Side-chain substitutions in a nanobody designed against translation initiation factor IF-1

Translation initiation factor IF-1 is a small bacterial protein that helps the ribosome begin protein synthesis. The site considered here spans several of its strands and the adjoining loops.

Target sequence: MAKEEPITVQAVVKEALPNAMFRVELENGHQILAHISGKMRMNYIRITPGDTITVEMSPYDLTRCRIVFRGEPRRKPGDPAGGGRPRPRRR

Starting nanobody (VHH): QLQLVESGGGLVQAGGSMRLSCAASGTIINYVMGWHRQAPGKQRELVAKIFVQYIFYDDSVKGRFTISRDNTKNTVYLQMNSLKVEDTAVYYCAAIDTSIDRRTYWGQGTQVTVSS

Backbone model:
Amino acid sequence: MAKEEPITVQAVVKEALPNAMFRVELENGHQILAHISGKMRMNYIRITPGDTITVEMSPYDLTRCRIVFRGEPRRKPGDPAGGGRPRPRRR
Amino acid sequence: QLQLVESGGGLVQAGGSMRLSCAASGTIINYVMGWHRQAPGKQRELVAKIFVQYIFYDDSVKGRFTISRDNTKNTVYLQMNSLKVEDTAVYYCAAIDTSIDRRTYWGQGTQVTVSS
């Protein structure tokens, strides 16, 4: 069997569709339909056109992706004072 | 209504190489492009598929086959290396629409025969 690791990418919401589906734009202008995750749906997270989102794509189904987070993927810059450091230490 | 035409099949010795091409009648940028194969008496099975830079290979061909696409020529390729007799099949190009309907378009197929 092929590797099962999901693919996580940034996308921008272009259009809201019925049944909690969205047309989203990936890198280089490629578009794909996305479903909102069950967790986000249960928490009533609103997704609107223009939002930056994180989607998860299965290598077994490249025709759809799942919106798992509203916002950018990991590696968000932190400090507004211009710090470029990685995520702070936590414990 | 996307039309797909495969080419490049034929007879090849085991251990040899062959490159298949699939020409599409229109833009393929928002399609998941793929290759499937069907050996006599068997079900059609997925070989490889590609969307943007995301690629999937069946375990039986991983490391031997390479799928690629040229969106400016609306063409998809399958480079097949280290061919085995069990790779003998009719190879079909497929395009799966990423819209809500997930419509699939198929080519007519091209025969690949690997002799020992």

Residues are numbered sequentially along each chain, without an antibody scheme. The target's strands contribute Ile7, Val9, Leu26, Glu27, Gly29 to Leu33, and Met57 to the site, while its loops contribute Glu4, Asn28, and Pro59 to Arg64. All structures are predicted, and every outcome comes from scoring their interfaces, not from measurement. Each round alters the best design so far, called the parent, and is compared with it.

The first round puts alanine in place of Val52 and valine in place of Tyr54, both in the binder's CDR2 loop, and is predicted to be highly beneficial. The starting design has no reliable placement on the target. Now Ala52 rests against target His30, and Val54 meets a hydrophobic patch formed by target Ile7, Met57 and Leu62. A nonpolar side chain plausibly suits that patch, although the two effects cannot be separated. Both substitutions are carried forward.

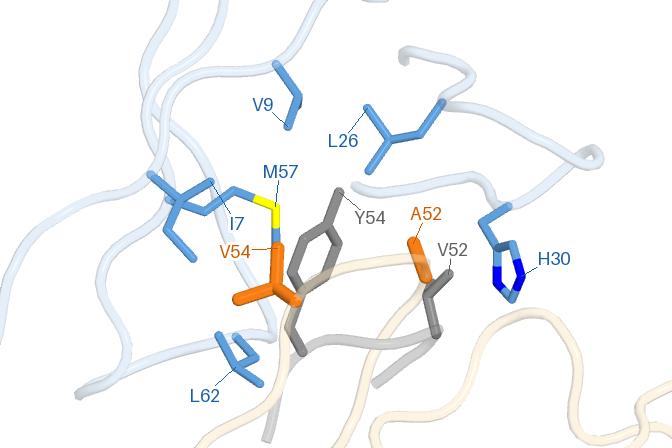
Ala52 and Val54 (orange) replace Val52 and Tyr54 (gray) near target Ile7, His30, Met57 and Leu62 (blue). Throughout, dashed lines are the polar contacts of just the one model drawn; some don't hold up in repeat predictions, and the text doesn't count them.

Aspartate in place of Ile29, in CDR1, is inferior by the score. The isoleucine lies against target Gly29 and His30, whereas the aspartate makes a backbone hydrogen bond to His30. That bond apparently does not repay the lost packing, and the parent is retained.

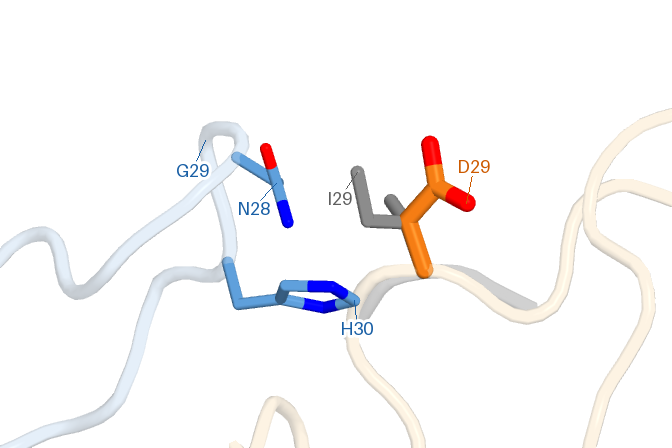
Aspartate in place of binder Ile29, beside target Asn28, Gly29 and His30.

Serine in place of Ile29, together with glutamate in place of Arg102 in CDR3, is predicted to be strongly deleterious. No dependable pose remains. In the parent, Arg102 forms a salt bridge with target Asp61 and lies along target Arg64 despite their like charge. Glutamate could repel Asp61, and serine offers less packing surface than isoleucine, so either may be responsible.

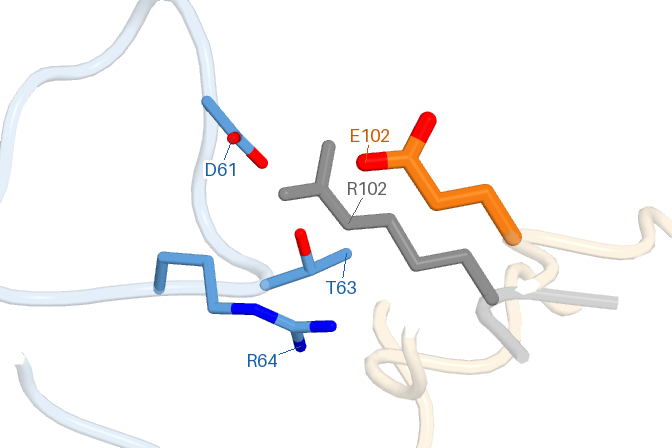
Glutamate in place of Arg102, overlaid on the parent's pose near target Asp61, Thr63 and Arg64.

The next round, with asparagine in place of Ala52 and histidine in place of Thr98 in CDR3, is far inferior by the score. The variant cannot be placed with confidence. Thr98 had hydrogen-bonded to the backbone of target Gln31, touched Ile32 and made a backbone hydrogen bond to Arg64. A histidine ring may fit poorly there, or asparagine may crowd target His30.

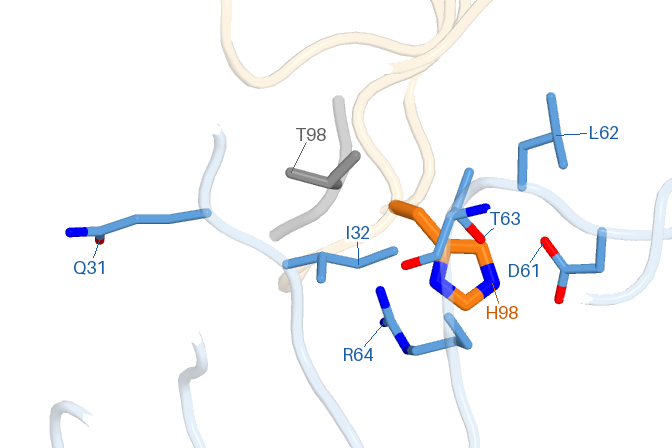
Histidine in place of Thr98, overlaid on the parent's pose near target Gln31, Ile32 and Arg64.

Combining leucine in place of Val32, in CDR1, with glutamine in place of Val54 is predicted to be severely deleterious. The binder's position again becomes uncertain. Val32 had contacted target Leu62 and Thr63, where leucine may be too long, and glutamine would bring a polar amide to the hydrophobic patch.

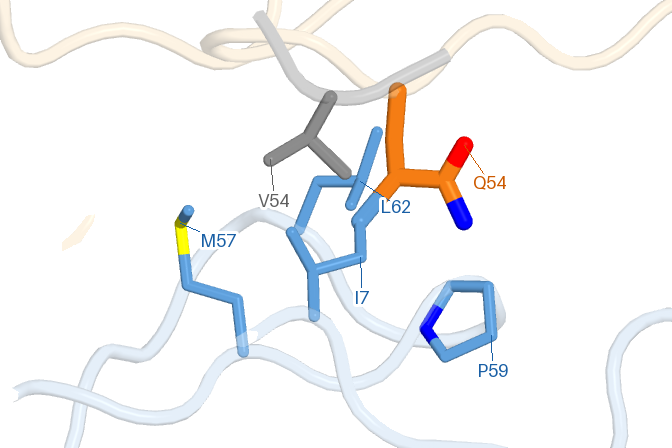
Glutamine in place of Val54, with target Ile7, Met57, Pro59 and Leu62.

With glutamine in place of Asn30, in CDR1, the design is inferior by the score. Asn30 rests on target Gln31 and hydrogen-bonds to its backbone. Glutamine finds no consistent contact, and binder Thr98 also loses its packing against target Ile32. Since both side chains end in an amide, the extra methylene probably carries that group out of position.

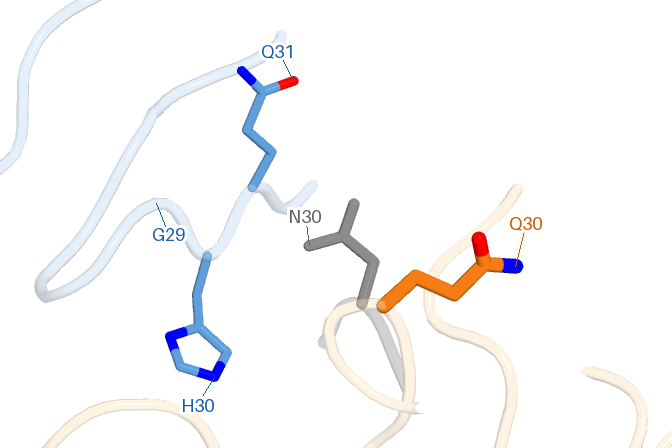
Glutamine in place of binder Asn30, beside target Gly29, His30 and Gln31.

Glycine in place of Ser99, in CDR3, is predicted to be beneficial. Both residues make a backbone hydrogen bond to target Arg64, so the contacts do not explain the gain. Glycine allows a wider range of backbone angles and may let the loop settle more easily. This variant becomes the parent.

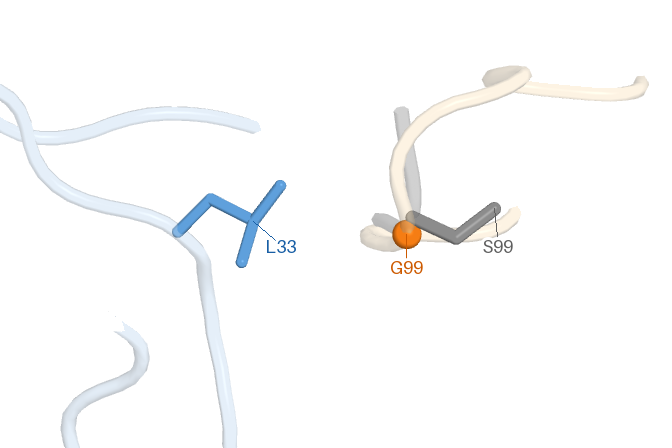
Glycine in place of Ser99, near target Leu33.

A variant with asparagine in place of Phe51, in CDR2, and isoleucine in place of Thr98 is far inferior by the score. It yields no credible pose. Phe51 had reached across target Leu26, His30, Ile32, Met57 and Leu62, a largely nonpolar surface that asparagine would cover poorly. Isoleucine keeps the branched shape of threonine but lacks its hydrogen-bonding hydroxyl. Either loss could account for the result.

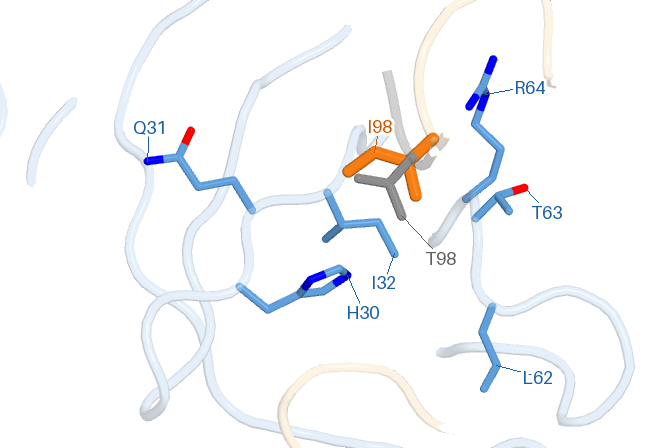
Isoleucine in place of Thr98, with target Gln31, Ile32 and Arg64.

Glutamate in place of Ala52 and tyrosine in place of Ile100, in CDR3, are together predicted to be strongly deleterious. The model no longer settles on a complex. In the parent, Ala52 touches target His30, while Ile100 lies on target Leu33 and makes a backbone hydrogen bond to Arg64. Both replacements add bulk, and glutamate might also be repelled by target Glu27.

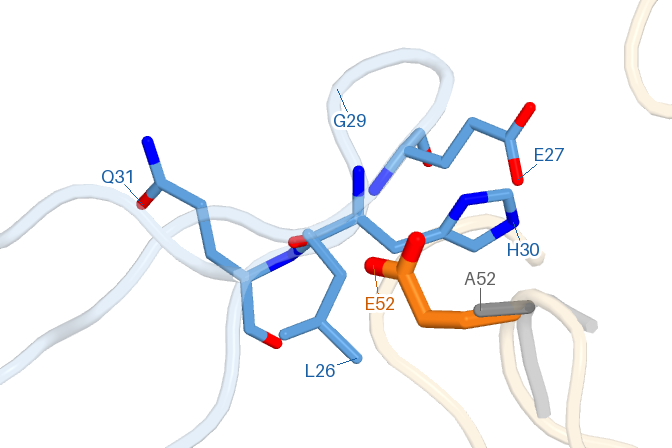
Glutamate in place of Ala52, overlaid on the parent's pose near target Leu26, Glu27 and His30.

Proline in place of Phe56, in CDR2, with leucine in place of Ile100 gives a design far inferior by the score. Proline keeps the contact with target Pro59 and exchanges Glu4 for Leu62. Leucine still touches target Leu33, but the backbone hydrogen bond to Arg64 disappears. Elsewhere, binder Ile29 gains a backbone hydrogen bond to target His30, Thr98 reaches target Thr63, and binder Asp59 is no longer near the like charge of target Glu4. The lost bond, or proline's constraint on the backbone, may outweigh these gains.

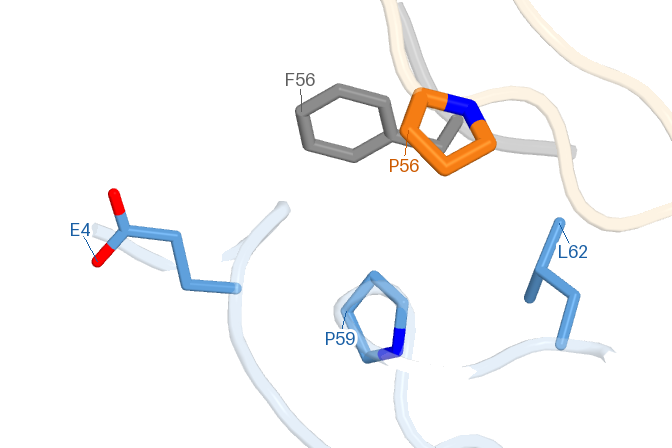
Proline in place of Phe56, with target Glu4, Pro59 and Leu62.

The following round puts phenylalanine in place of Val54 and valine in place of Phe56, and is superior by the score. Phe54 keeps the contacts with target Ile7, Met57 and Leu62 and extends to Val9. Val56 stays on target Pro59 and trades Glu4 for Leu62. Binder Gln53 now touches target Glu27, and binder Asp59 is no longer close to target Glu4. Fuller coverage of the hydrophobic patch is a plausible reason, though neither substitution is tested alone. Both pass into the parent.

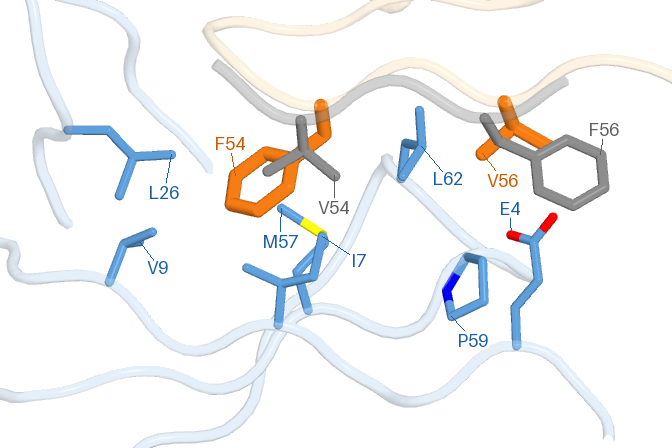
Phenylalanine in place of Val54 and valine in place of Phe56, with target Ile7, Val9, Met57, Pro59 and Leu62.

Tryptophan in place of Val56, paired with threonine in place of Ile100, is predicted to be deleterious. Despite its size, tryptophan only grazes target Pro59 and gives up Leu62. Threonine stays on target Leu33 without the backbone hydrogen bond to Arg64, and binder Gln53 leaves target Glu27. New hydrogen bonds, from binder Lys49 to the backbone of target Tyr60 and between the backbones of Thr98 and target Leu33, seem insufficient compensation.

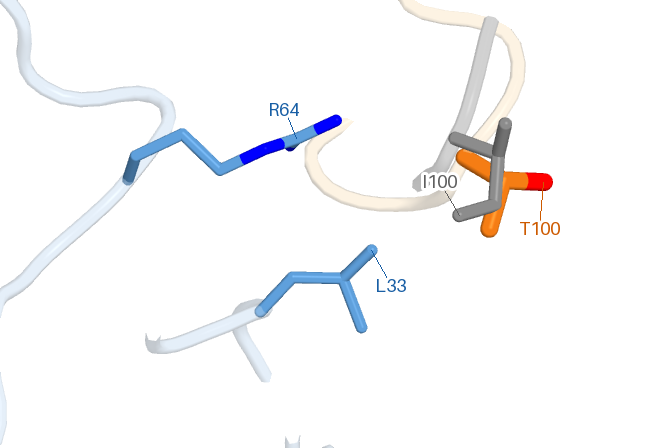
Threonine in place of Ile100, beside target Leu33 and Arg64.

Serine in place of Ala52 with tyrosine in place of Thr98 is far inferior by the score. No trustworthy pose emerges. Serine adds only a hydroxyl beside target His30, whereas tyrosine puts a large ring where threonine fitted against target Gln31 and Ile32. Tyrosine is the likelier cause on chemical grounds, but is not isolated.

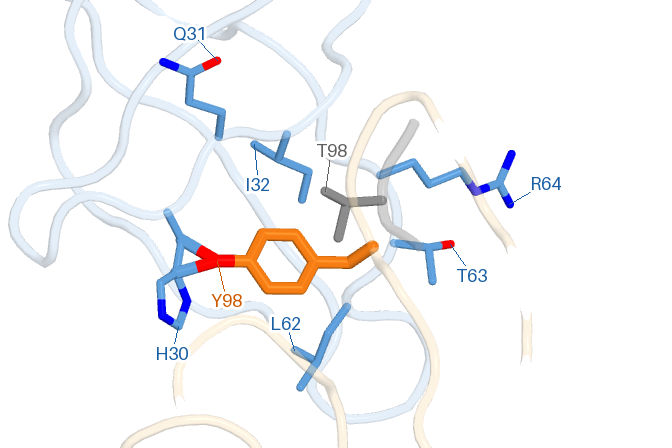
Tyrosine in place of Thr98, with target His30, Gln31, Ile32 and Arg64.

When histidine in place of Gln53, in CDR2, accompanies tyrosine in place of Thr98, the pair is predicted to be strongly deleterious. The complex is again ill defined. The shared tyrosine strengthens the suspicion that position 98 cannot accept a ring, although histidine may also disturb the contact with target Glu27.

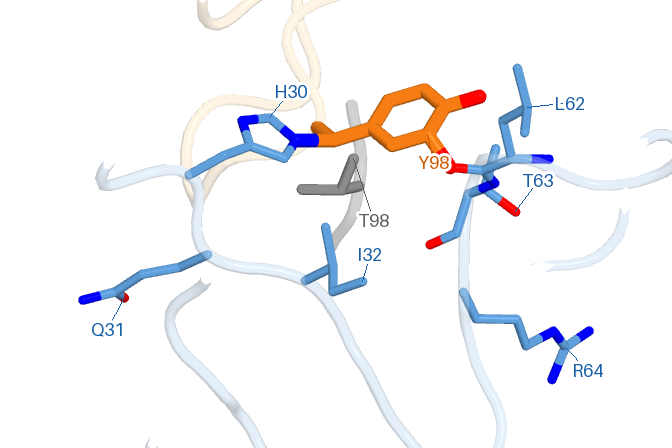
Tyrosine in place of Thr98, among target Gln31, Ile32, Leu62 and Thr63.

Tryptophan in place of Arg102 is, on its own, far inferior by the score. This single substitution leaves the binder without a reliable pose. The neutral indole cannot replace the salt bridge to target Asp61, and it may be too bulky to lie along target Arg64 as the flexible arginine does.

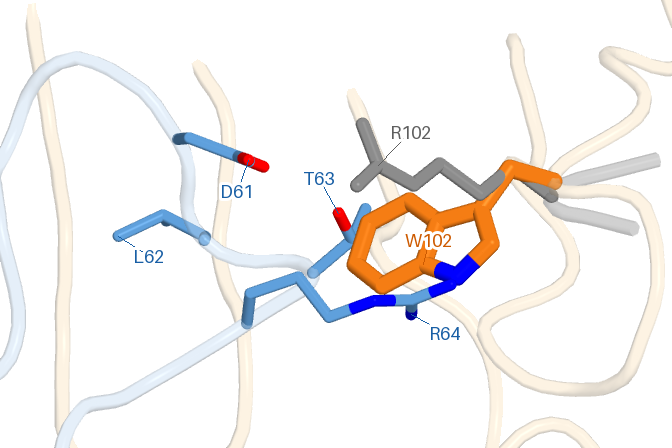
Tryptophan in place of Arg102, overlaid on the parent's pose near target Asp61 and Arg64.

Arginine in place of Phe51 is predicted to be severely deleterious. The variant has no well-defined placement. In the current parent, the phenyl ring lies among target Leu26, His30, Ile32 and Leu62. Burying a charge on this mostly hydrophobic surface is probably costly, as is losing the ring's packing.

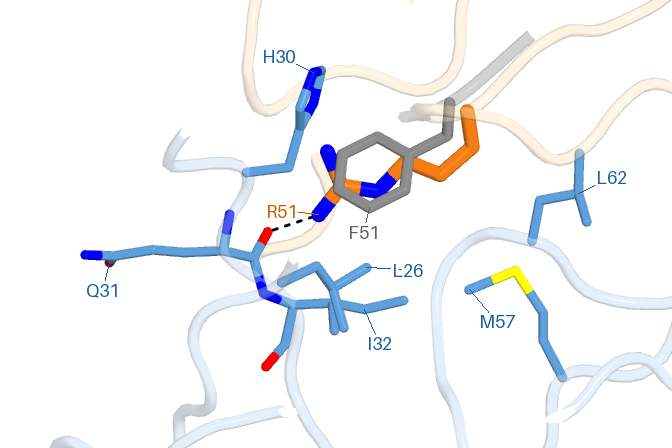
Arginine in place of Phe51, with target Leu26, His30, Ile32 and Leu62.

With tyrosine in place of Arg102, the design is far inferior by the score. Tyrosine lies against target Thr63 and Arg64, but the salt bridge to Asp61 is gone. Binder Val56 also loses target Leu62, and Ile100 its backbone hydrogen bond to target Arg64, while the backbones of Thr98 and target Leu33 gain a bond. Aromatic packing appears to be a poor substitute for the charge pair.

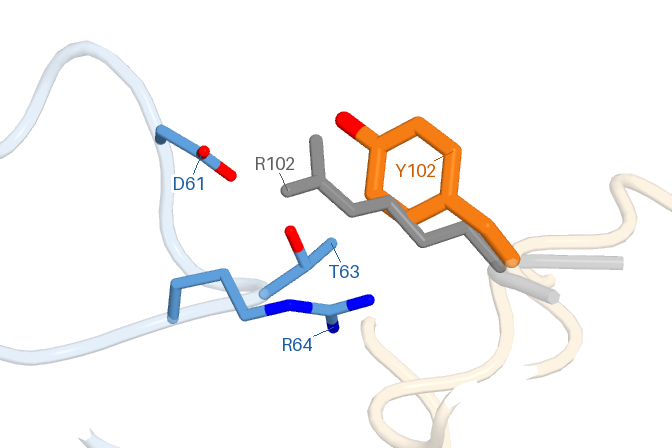
Tyrosine in place of Arg102, beside target Asp61, Thr63 and Arg64.

Leucine in place of Val32 and arginine in place of Gln53 are jointly predicted to be strongly deleterious. Although arginine might in principle pair with target Glu27, which Gln53 touches, no convincing complex forms. Both variants carrying Leu32 lose their pose, which suggests crowding at target Leu62 and Thr63, but each includes another substitution.

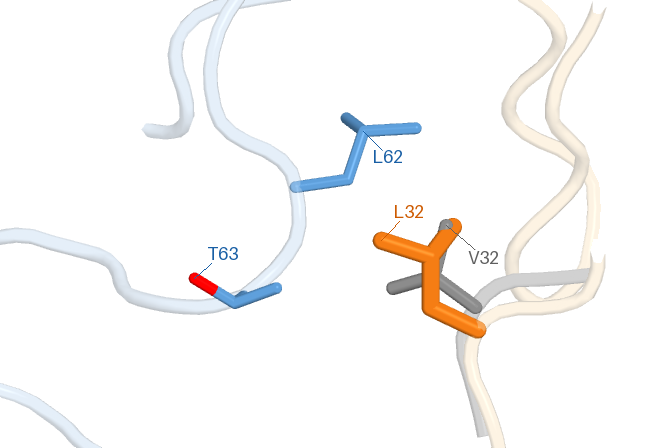
Leucine in place of binder Val32, beside target Leu62 and Thr63.

The best design of the series is therefore that of the eleventh round, which differs from the start by Ala52, Phe54, Val56 and Gly99. It is far superior to the start by the score, and its interface is predicted with confidence.

Final nanobody: QLQLVESGGGLVQAGGSMRLSCAASGTIINYVMGWHRQAPGKQRELVAKIFAQFIVYDDSVKGRFTISRDNTKNTVYLQMNSLKVEDTAVYYCAAIDTGIDRRTYWGQGTQVTVSS

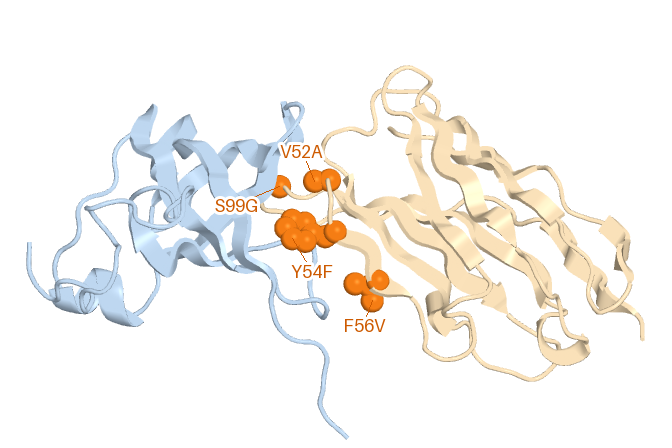
The final complex, with the target pale blue, the binder pale orange and the side chains that differ from the start as orange spheres.

The predictions favor a binder that covers the target's hydrophobic strands with CDR2. Phe51 lies over target Leu26, Ile32 and Leu62, and a nonpolar residue at binder position 54 meets target Ile7 and Met57, best as phenylalanine paired with Val56. Alanine at position 52 fits beside target His30, although its alternatives appear only alongside other differences. In CDR1, the preference is for Ile29 to supply packing and Asn30 to reach the backbone of target Gln31. The framework adds a salt bridge from Lys62 to target Glu4 and a hydrogen bond from Asn71 to target His30, neither of which is tested.

In CDR3, the predictions favor Thr98, Gly99 and Ile100, with their backbone hydrogen bonds to target Arg64, and the positive charge of Arg102 opposite target Asp61. Single substitutions argue against aspartate at binder position 29, a longer amide at 30, arginine at 51 and aromatic rings at 102. Paired substitutions argue, less certainly, against larger side chains at 32, 52 and 98, polar groups at 54, and proline or tryptophan at 56.